Nanobody variants against a Pseudomonas DUF3203 domain-containing protein

Target sequence: MPARKQMSLKQMEIHAKALCFDWNEKYPEGTTVDYESTRGSGVTLRAETKGEAFVSSCEAVIFISGVSGYVSVEHCKAVESDAVVA

Starting nanobody: QVQLQESGGGLVQPGGSLRLSCAASGSISDVRAMGWYRQAPGKQREPVAISFSSGSIWYAEPVKGRFTISRDNAQNKVYLQMNSLKPEDTAVYYCWLVPRRSLTESWGQGTQVTVSS

A model of the two together, with the target as the first chain:
């Protein structure tokens, strides 16, 4: 996204915290997600979240099953049938 | 702010064991996650073992079955038992946690683990 190249590190951190807050209100640990390592590729890994989202290096991230390390929350899509109704 | 202090690193032969300890200066009962990362020379810091507030545990694939994370909330400590150590486990090991409210990770100073014959 071109706009993100112009954001300060502080703005990126605030944005990441907002993403984490939104995700964590909607999706408890164990939520099933489709994870795309390359966005738009159509190649997904179905996984389950471990813990909740947090900020690392100004990015919203989360651990999921079957992946070495954490992944970007922006690359995860919760499977609709597993979404918690607020 | 939570301060983290690692201990228990050292030099060990392949196949040996070490137990790392991390003392936290504040309550660890109010964190989202805590655990261990490592950084080998010339490599990026990587997560090794994470204990979540839910009780769930995540291990990096290369350490599954060899490393065990545990925590003692009463003493504000987290441990990493490392068995069947290999030369590729040589790294600086960092204690790590994420506070519930700030969402921003905190790091210890690191303790060196060297696995060499």
């Amino acid at each position: 996204m071109p706009a993100r190249k112009q954001m300060s590190l502080k703005q990126m951190e605030i944005h990441a915290k907002a993403l984490c807050f939104d995700w964590n209100e909607k999706y408890p640990e164990g939520t099933t997600v489709d994870y795309e390592s390359t966005r738009g590729s159509g190649v997904t890994l179905r996984a389950e979240t471990k813990g909740e989202a947090f900020v690392s290096s100004c990015e919203a991230v989360i651990f999921i099953s079957g992946v070495s390390g954490y992944v970007s929350v922006e690359h995860c899509k919760a499977v609709e049938s597993d979404a918690v109704v607020a | 702010q939570v301060q983290l202090q690692e201990s228990g690193g050292g030099l060990v032969q392949p196949g040996g064991s070490l137990r790392l300890s991390c003392a936290a200066s504040g309550s660890i009962s109010d964190v989202r996650a805590m655990g261990w990362y490592r950084q080998a020379p010339g490599k990026q810091r990587e997560p090794v073992a994470i204990s979540f507030s839910s009780g769930s545990i995540w291990y990096a694939e290369p350490v599954k079955g060899r490393f065990t994370i545990s925590r003692d909330n009463a003493q504000n400590k987290v441990y990493l038992q490392m068995n069947s150590l290999k030369p590729e486990d040589t790294a600086v090991y960092y204690c790590w946690l994420v506070p519930r409210r700030s969402l921003t990770e905190s790091w210890g100073q690191g303790t060196q683990v060297t696995v060499s014959s």

The site on the target comprises helical K17 and C20, strand residues F54 and V55, and loop residues E29, K50 to E52, F63, I64 and G66 to Y70. Numbering is sequential along each chain, without an antibody scheme. All structures and outcomes here come from computation, with no affinity measured.

At the start, the binder's CDR2 covers target F63 with I50, F52 and W58, while its S54 and S56 hydrogen-bond to target E29. In CDR3, W96 and V98 rest on target F54, and R32 in CDR1 forms a salt bridge with target E52. Mutations are always in the binder, and each variant is compared with the baseline, the best design so far.

Variant 1. With F52D, W96H and S102P, predicted binding is sharply reduced, and no reliable pose emerges. In the baseline, binder F52 lies against target K50, G51 and F63, W96 covers target F54, and S102 only grazes target K17. Trading large aromatics for smaller polar groups probably weakens the packing, and proline may constrain CDR3, but these effects cannot be separated.

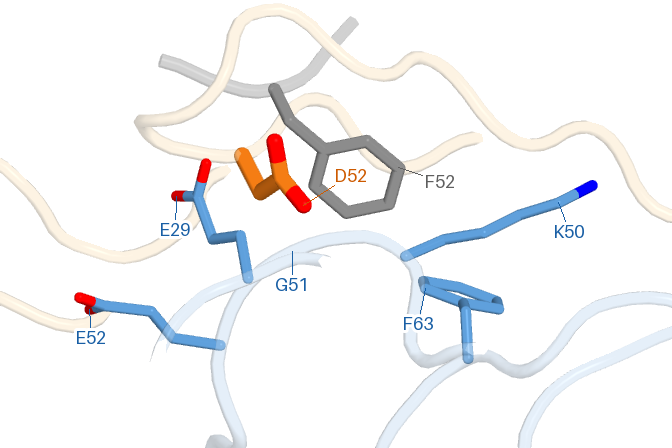
F52D near target E29, K50, G51, E52 and F63, with the old side chain gray, the new one orange and target residues blue. Each close-up shows one of several predicted models, with close polar atoms joined by dashes; a bond that most other predictions lack is treated as absent in the text.

Variant 2. R32Q, V98Q and S102N together improve predicted binding. Binder Q32 packs against target E52 without the former salt bridge, which CDR3's R100 now supplies. Q98 stays on target F54, N102 hydrogen-bonds to the backbone of target V55, and binder W58 gains a bond to the backbone of target V67. Binder L103 and E105 lose their bonds to target V55 and S56, respectively. The new contacts appear to outweigh the losses, and this becomes the baseline.

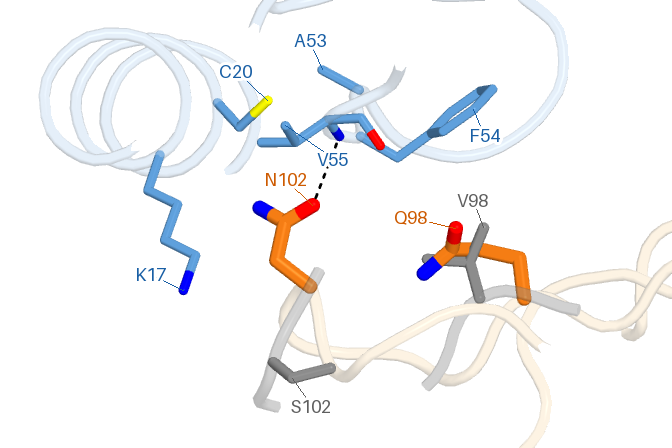
S102N and V98Q with target K17, C20, A53, F54 and V55.

Variant 3. I57D, W58V and W96L send computed binding steeply down, leaving the placement uncertain. CDR2's I57 hardly reaches target K50, but its neighbor W58 spans target F63, S68 and G69 and hydrogen-bonds to the backbone at I64 and V67. Valine offers neither that broad surface nor a side-chain donor, and leucine at 96 has less area to lay on target F54. The missing tryptophans are the likeliest cause.

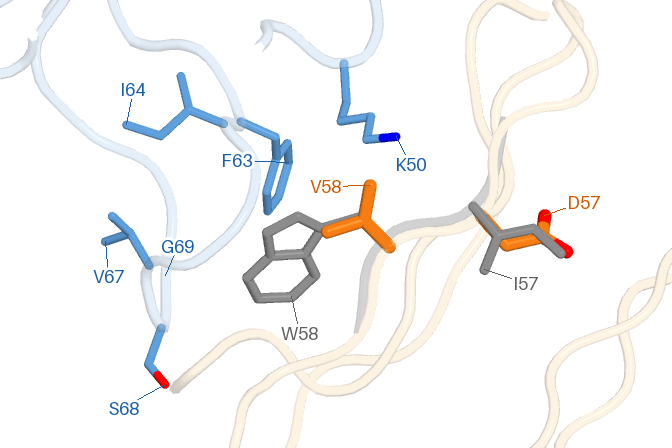
W58V and I57D, overlaid on the baseline pose, with target K50, F63, I64, V67, S68 and G69.

Variant 4. For Q32G, F52V and S56R, predicted binding is greatly reduced, with no dependable complex. Glycine removes the side chain that meets target E52, and valine shrinks the group covering target K50, G51 and F63. Arginine could in principle pair with target E29, but it may be too long for the place where binder S56 makes its hydrogen bond.

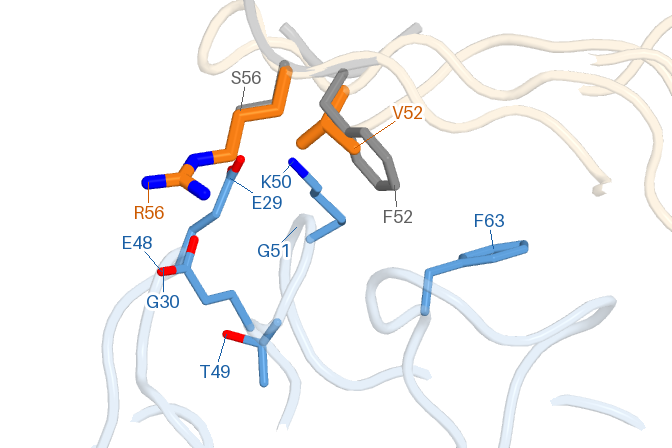
F52V and S56R, superposed on the baseline pose, near target E29, K50, G51 and F63.

Variant 5. F52Y, S56K and R101Y bring a large drop in computed binding, and the model cannot place the binder with confidence. Tyrosine keeps the ring at binder position 52 but adds a hydroxyl that needs room and a partner. Lysine replaces the short serine bonded to target E29, while CDR3's R101 has only a marginal contact with target E52 to lose. The CDR2 mutations are the more plausible culprits.

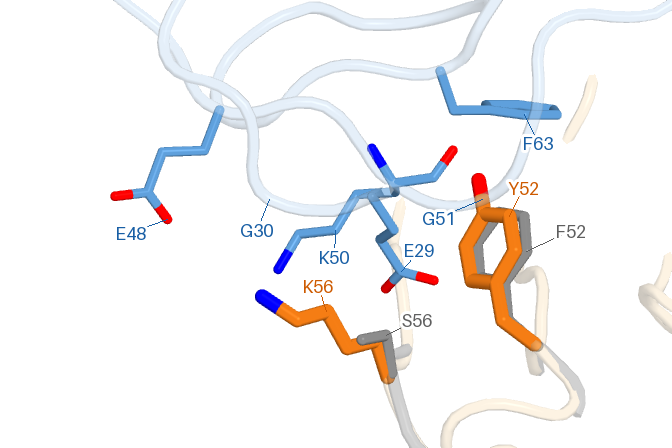
F52Y and S56K, laid onto the baseline pose, beside target E29, K50, G51 and F63.

Variant 6. Combining F52L, S56P and Q98E strongly reduces predicted binding and yields no trustworthy pose. Leucine remains hydrophobic but lacks the flat face that binder F52 presents to target K50, G51 and F63. Proline cannot donate a hydrogen bond to target E29, and glutamate puts a charge beside target F54. Any of these could contribute.

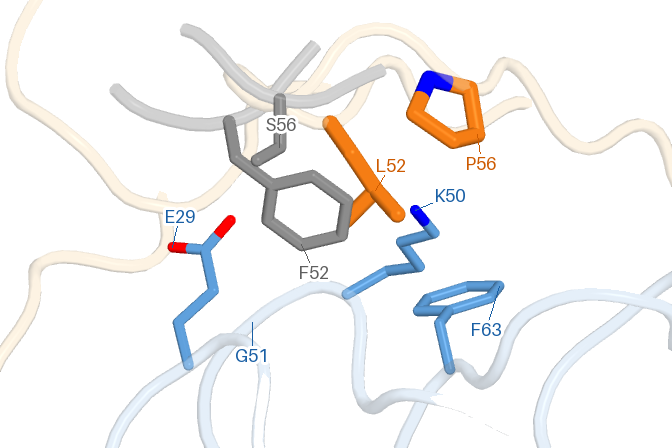
F52L and S56P with target E29, K50, G51 and F63.

Variant 7. With I57M and N102A, computed binding goes up. Binder M57 is as peripheral to target K50 as isoleucine was. A102 gives up the hydrogen bond to target V55 and settles against C20 in the target helix, a nonpolar contact that plausibly suits a methyl group. Elsewhere, binder Q32 gains a bond to the backbone of target E52, and W96 reaches target F63. Both mutations enter the baseline.

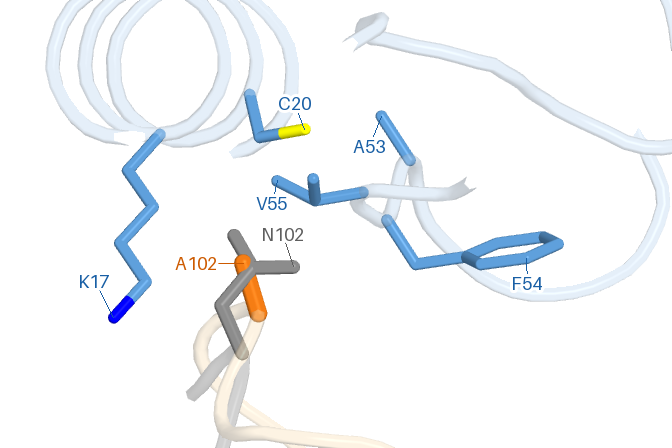
N102A among target K17, C20, A53, F54 and V55.

Variant 8. After I50G, F52Y and A102Y, predicted binding is much reduced and the docking becomes unreliable. Glycine strips away binder I50's packing on target F63, while tyrosine alters the adjacent ring at 52. A tyrosine at 102 may also crowd target C20, where alanine fits. The result does not single out one cause.

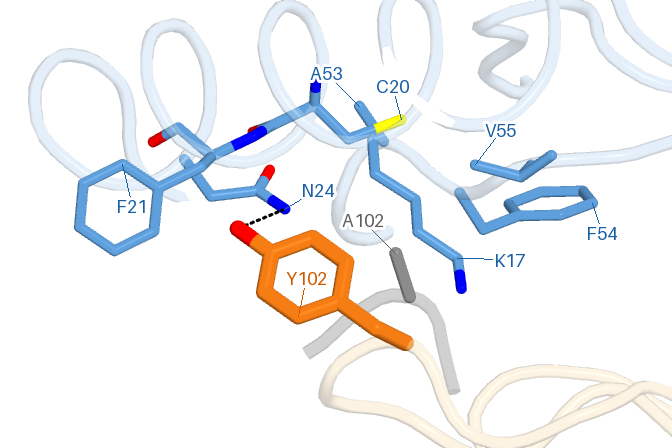
A102Y with target K17, C20, F21, N24, F54 and V55.

Variant 9. The pair I50V and S56K lowers computed binding severely, with no credible pose. Valine trims just one carbon from the binder side chain touching target F63. Lysine is the more drastic change, replacing the hydroxyl bonded to target E29 with a long, flexible cation. Charge complementarity with that glutamate does not appear to be enough.

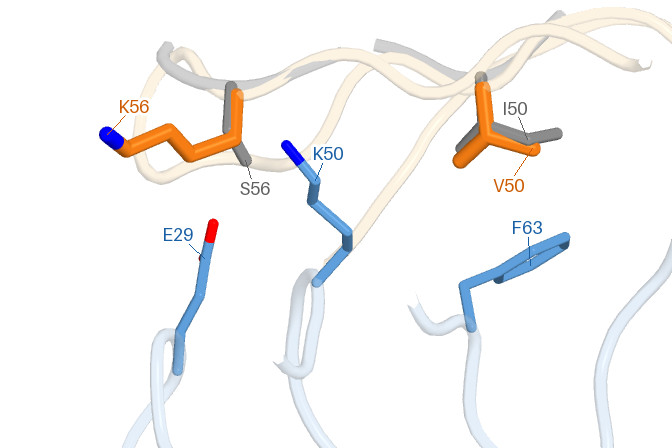
S56K and I50V, overlaid on the baseline pose, with target E29, K50 and F63.

Variant 10. S56G, A102V and E105Y leave predicted binding far lower and the pose unresolved. Glycine adds no bulk but removes the hydroxyl that binds target E29, so crowding alone is unlikely to account for every loss involving binder position 56. The CDR3 mutations cloud that reading: valine enlarges the group against target C20, and tyrosine replaces a glutamate that merely brushes target V55 and S56.

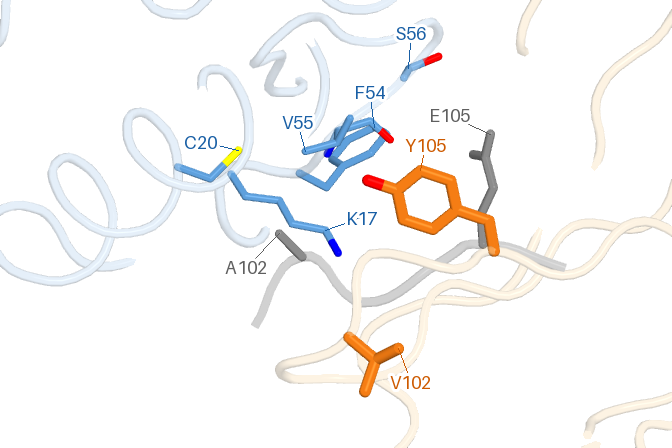
E105Y and A102V, placed on the baseline pose, near target K17, C20, F54, V55 and S56.

Variant 11. With S54V and S56T, computed binding falls heavily and no convincing complex forms. Both binder serines hydrogen-bond to target E29 in the baseline. Valine has no hydroxyl, and threonine keeps one but adds a branch that may misalign it. The site seems to need small donors in a particular geometry.

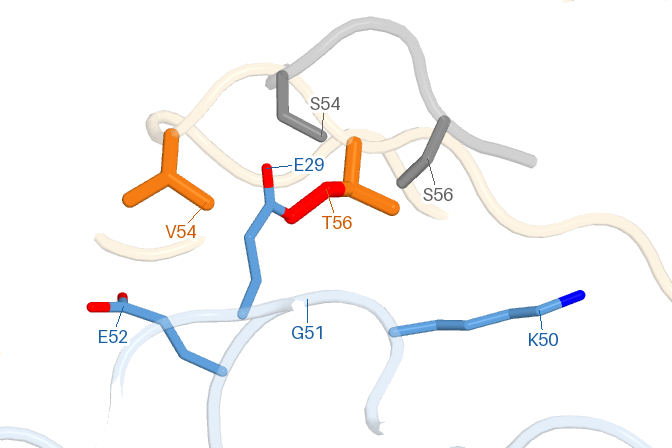
S56T and S54V beside target E29, K50, G51 and E52.

Variant 12. M57E and A102N reduce predicted binding, though the binder stays docked. Binder E57 remains at the fringe of target K50 and forms no salt bridge. N102 recovers the hydrogen bond to the backbone of target V55 but leaves C20. This suggests that the small nonpolar contact is worth more than the bond, although M57E could share the responsibility.

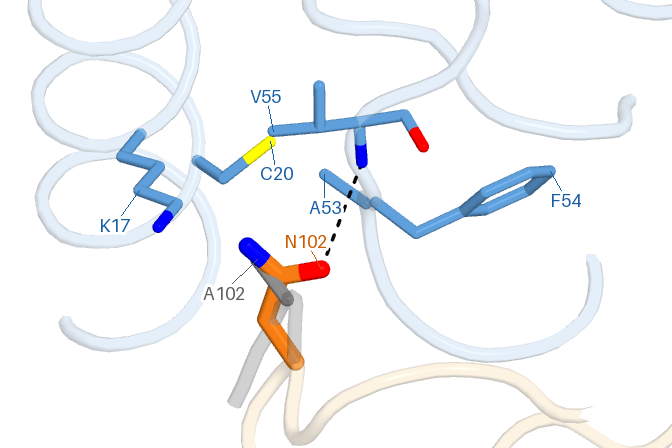
A102N with target K17, C20, A53, F54 and V55.

Variant 13. When S56K accompanies A102N, computed binding goes far down and the pose is no longer well defined. The mutations replace the binder's serine at target E29 and its alanine at target C20. Asparagine at 102 allows docking in variants 2 and 12, so lysine at 56 probably accounts for the severity.

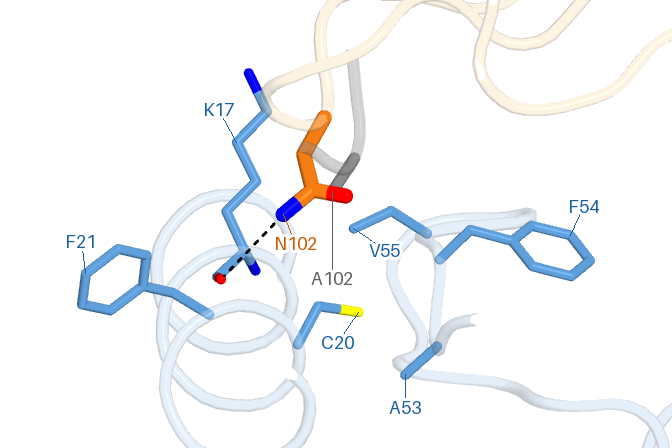
A102N near target K17, C20, F21, A53, F54 and V55.

Variant 14. I28T, I50V and M57E improve predicted binding. Position 28, in CDR1, has no stable target contact before or after. Binder V50 still packs against target F63, and E57 still only skims target K50, so the contacts do not explain the gain. Tolerance of these mutations does point further toward S56K as the problem in variant 9 and A102N in variant 12. All three are carried into the baseline.

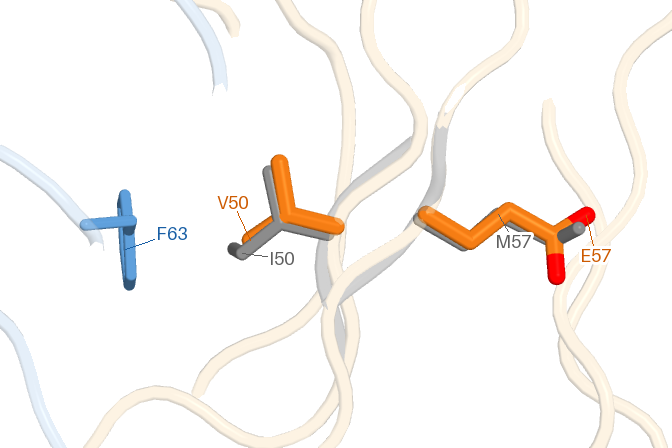
I50V and M57E with target F63.

Variant 15. With M34F and P99L, computed binding goes down. Neither position, in CDR1 and CDR3 respectively, holds a steady target contact, yet the pose shifts. Binder F52 leaves target K50 and gains target F54, framework P47 trades target G69 for Y70, and Q32 loses its packing on target E52 while bonding to the backbone of A53. The mutations may act indirectly by reshaping the binding loops.

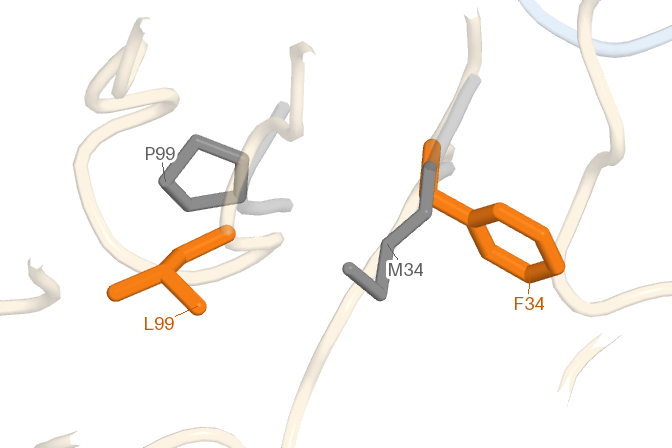
M34F and P99L, with the previous binder laid onto the new pose and no target residue near enough to draw.

Variant 16. V31I, S56K and A102N produce a steep reduction in predicted binding, without a reliable placement. CDR1's V31 makes no lasting contact with the target. The other mutations repeat variant 13, disturbing the contacts with target E29 and C20, and neither isoleucine at 31 nor the newer baseline compensates.

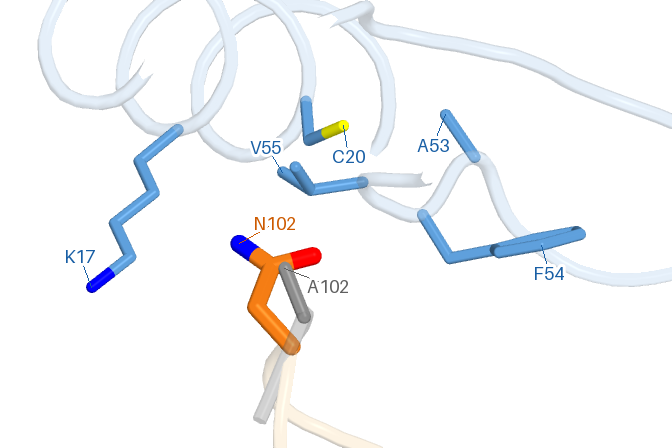
A102N alongside target K17, C20, A53, F54 and V55.

Variant 17. For Q32N and Q98E, predicted binding is reduced. Binder N32 keeps the packing and backbone hydrogen bond at target E52, but the shorter side chain no longer reaches target G51. Binder E98 still lies on target F54, where a carboxylate is probably costlier to shield from water than a neutral amide. Either change could explain the decline.

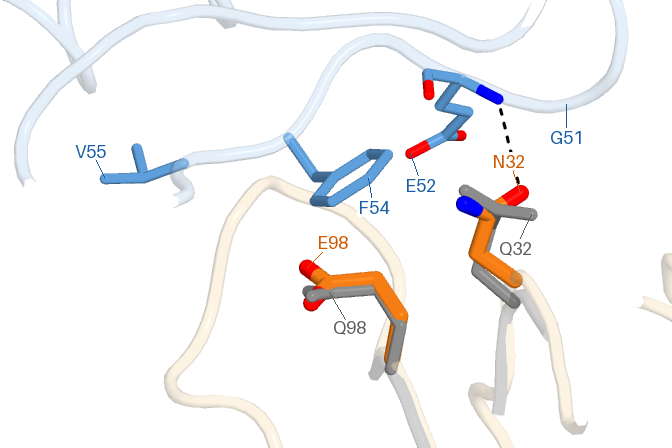
Q32N and Q98E with target G51, E52, F54 and V55.

Variant 18. With S56K, A102N and T104G, computed binding drops sharply and the binder's position is uncertain. CDR3's T104 has no persistent target contact, and glycine there may loosen the loop. As in variants 13 and 16, replacing the serine bonded to target E29 is the most likely main cause.

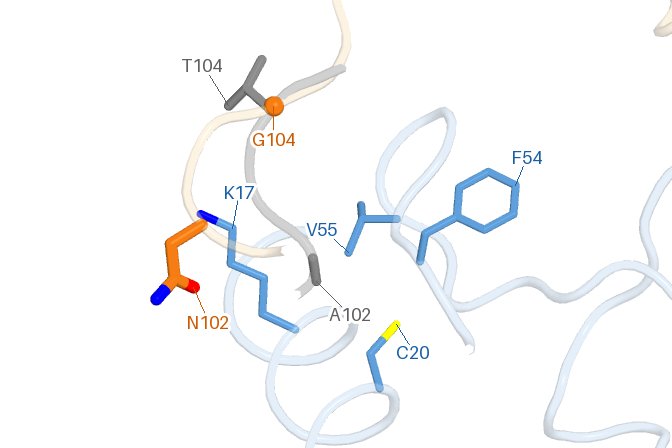
A102N and T104G, superposed on the baseline pose, near target K17, C20, F54 and V55.

The best design overall is variant 14, which differs from the start by I28T, R32Q, I50V, I57E, V98Q and S102A. Its predicted binding is greatly improved over the starting nanobody, and the modelled interface is moderately confident.

Final sequence: QVQLQESGGGLVQPGGSLRLSCAASGSTSDVQAMGWYRQAPGKQREPVAVSFSSGSEWYAEPVKGRFTISRDNAQNKVYLQMNSLKPEDTAVYYCWLQPRRALTESWGQGTQVTVSS

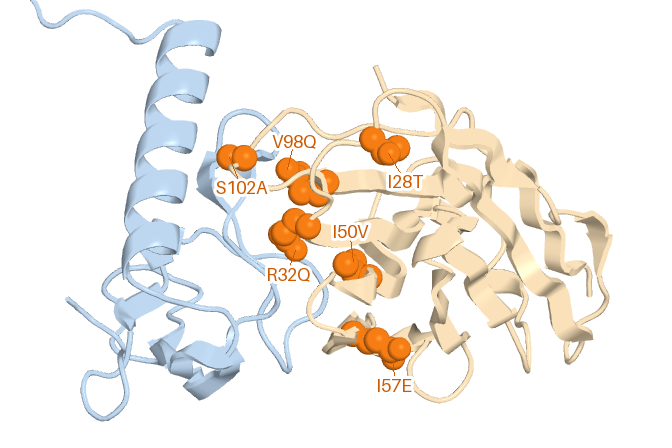
The final complex, with the target pale blue, the binder pale orange and side chains that differ from the start as orange spheres.

For this target, the predictions favor a hydrophobic surface over F63 and F54, edged by short-range polar contacts. On the binder, that means phenylalanine at 52, tryptophans at 58 and 96, and valine or isoleucine at 50, with framework Y37 and P47 meeting the target loop from F63 to Y70. They also favor serines at binder positions 54 and 56 for target E29. Every variant that replaces binder F52 or S56 loses its reliable pose, although each also carries other mutations.

Around this core, the models prefer a small nonpolar residue at binder position 102 against target C20, and glutamines at 32 and 98 against target E52 and F54, with binder R100 providing the salt bridge to E52. Binder position 57 accepts varied chemistry. The predictions argue against shrinking the aromatic side chains, putting a long cation at binder position 56 merely because target E29 is acidic, and treating M34 and P99 as free to change because they lack steady target contacts.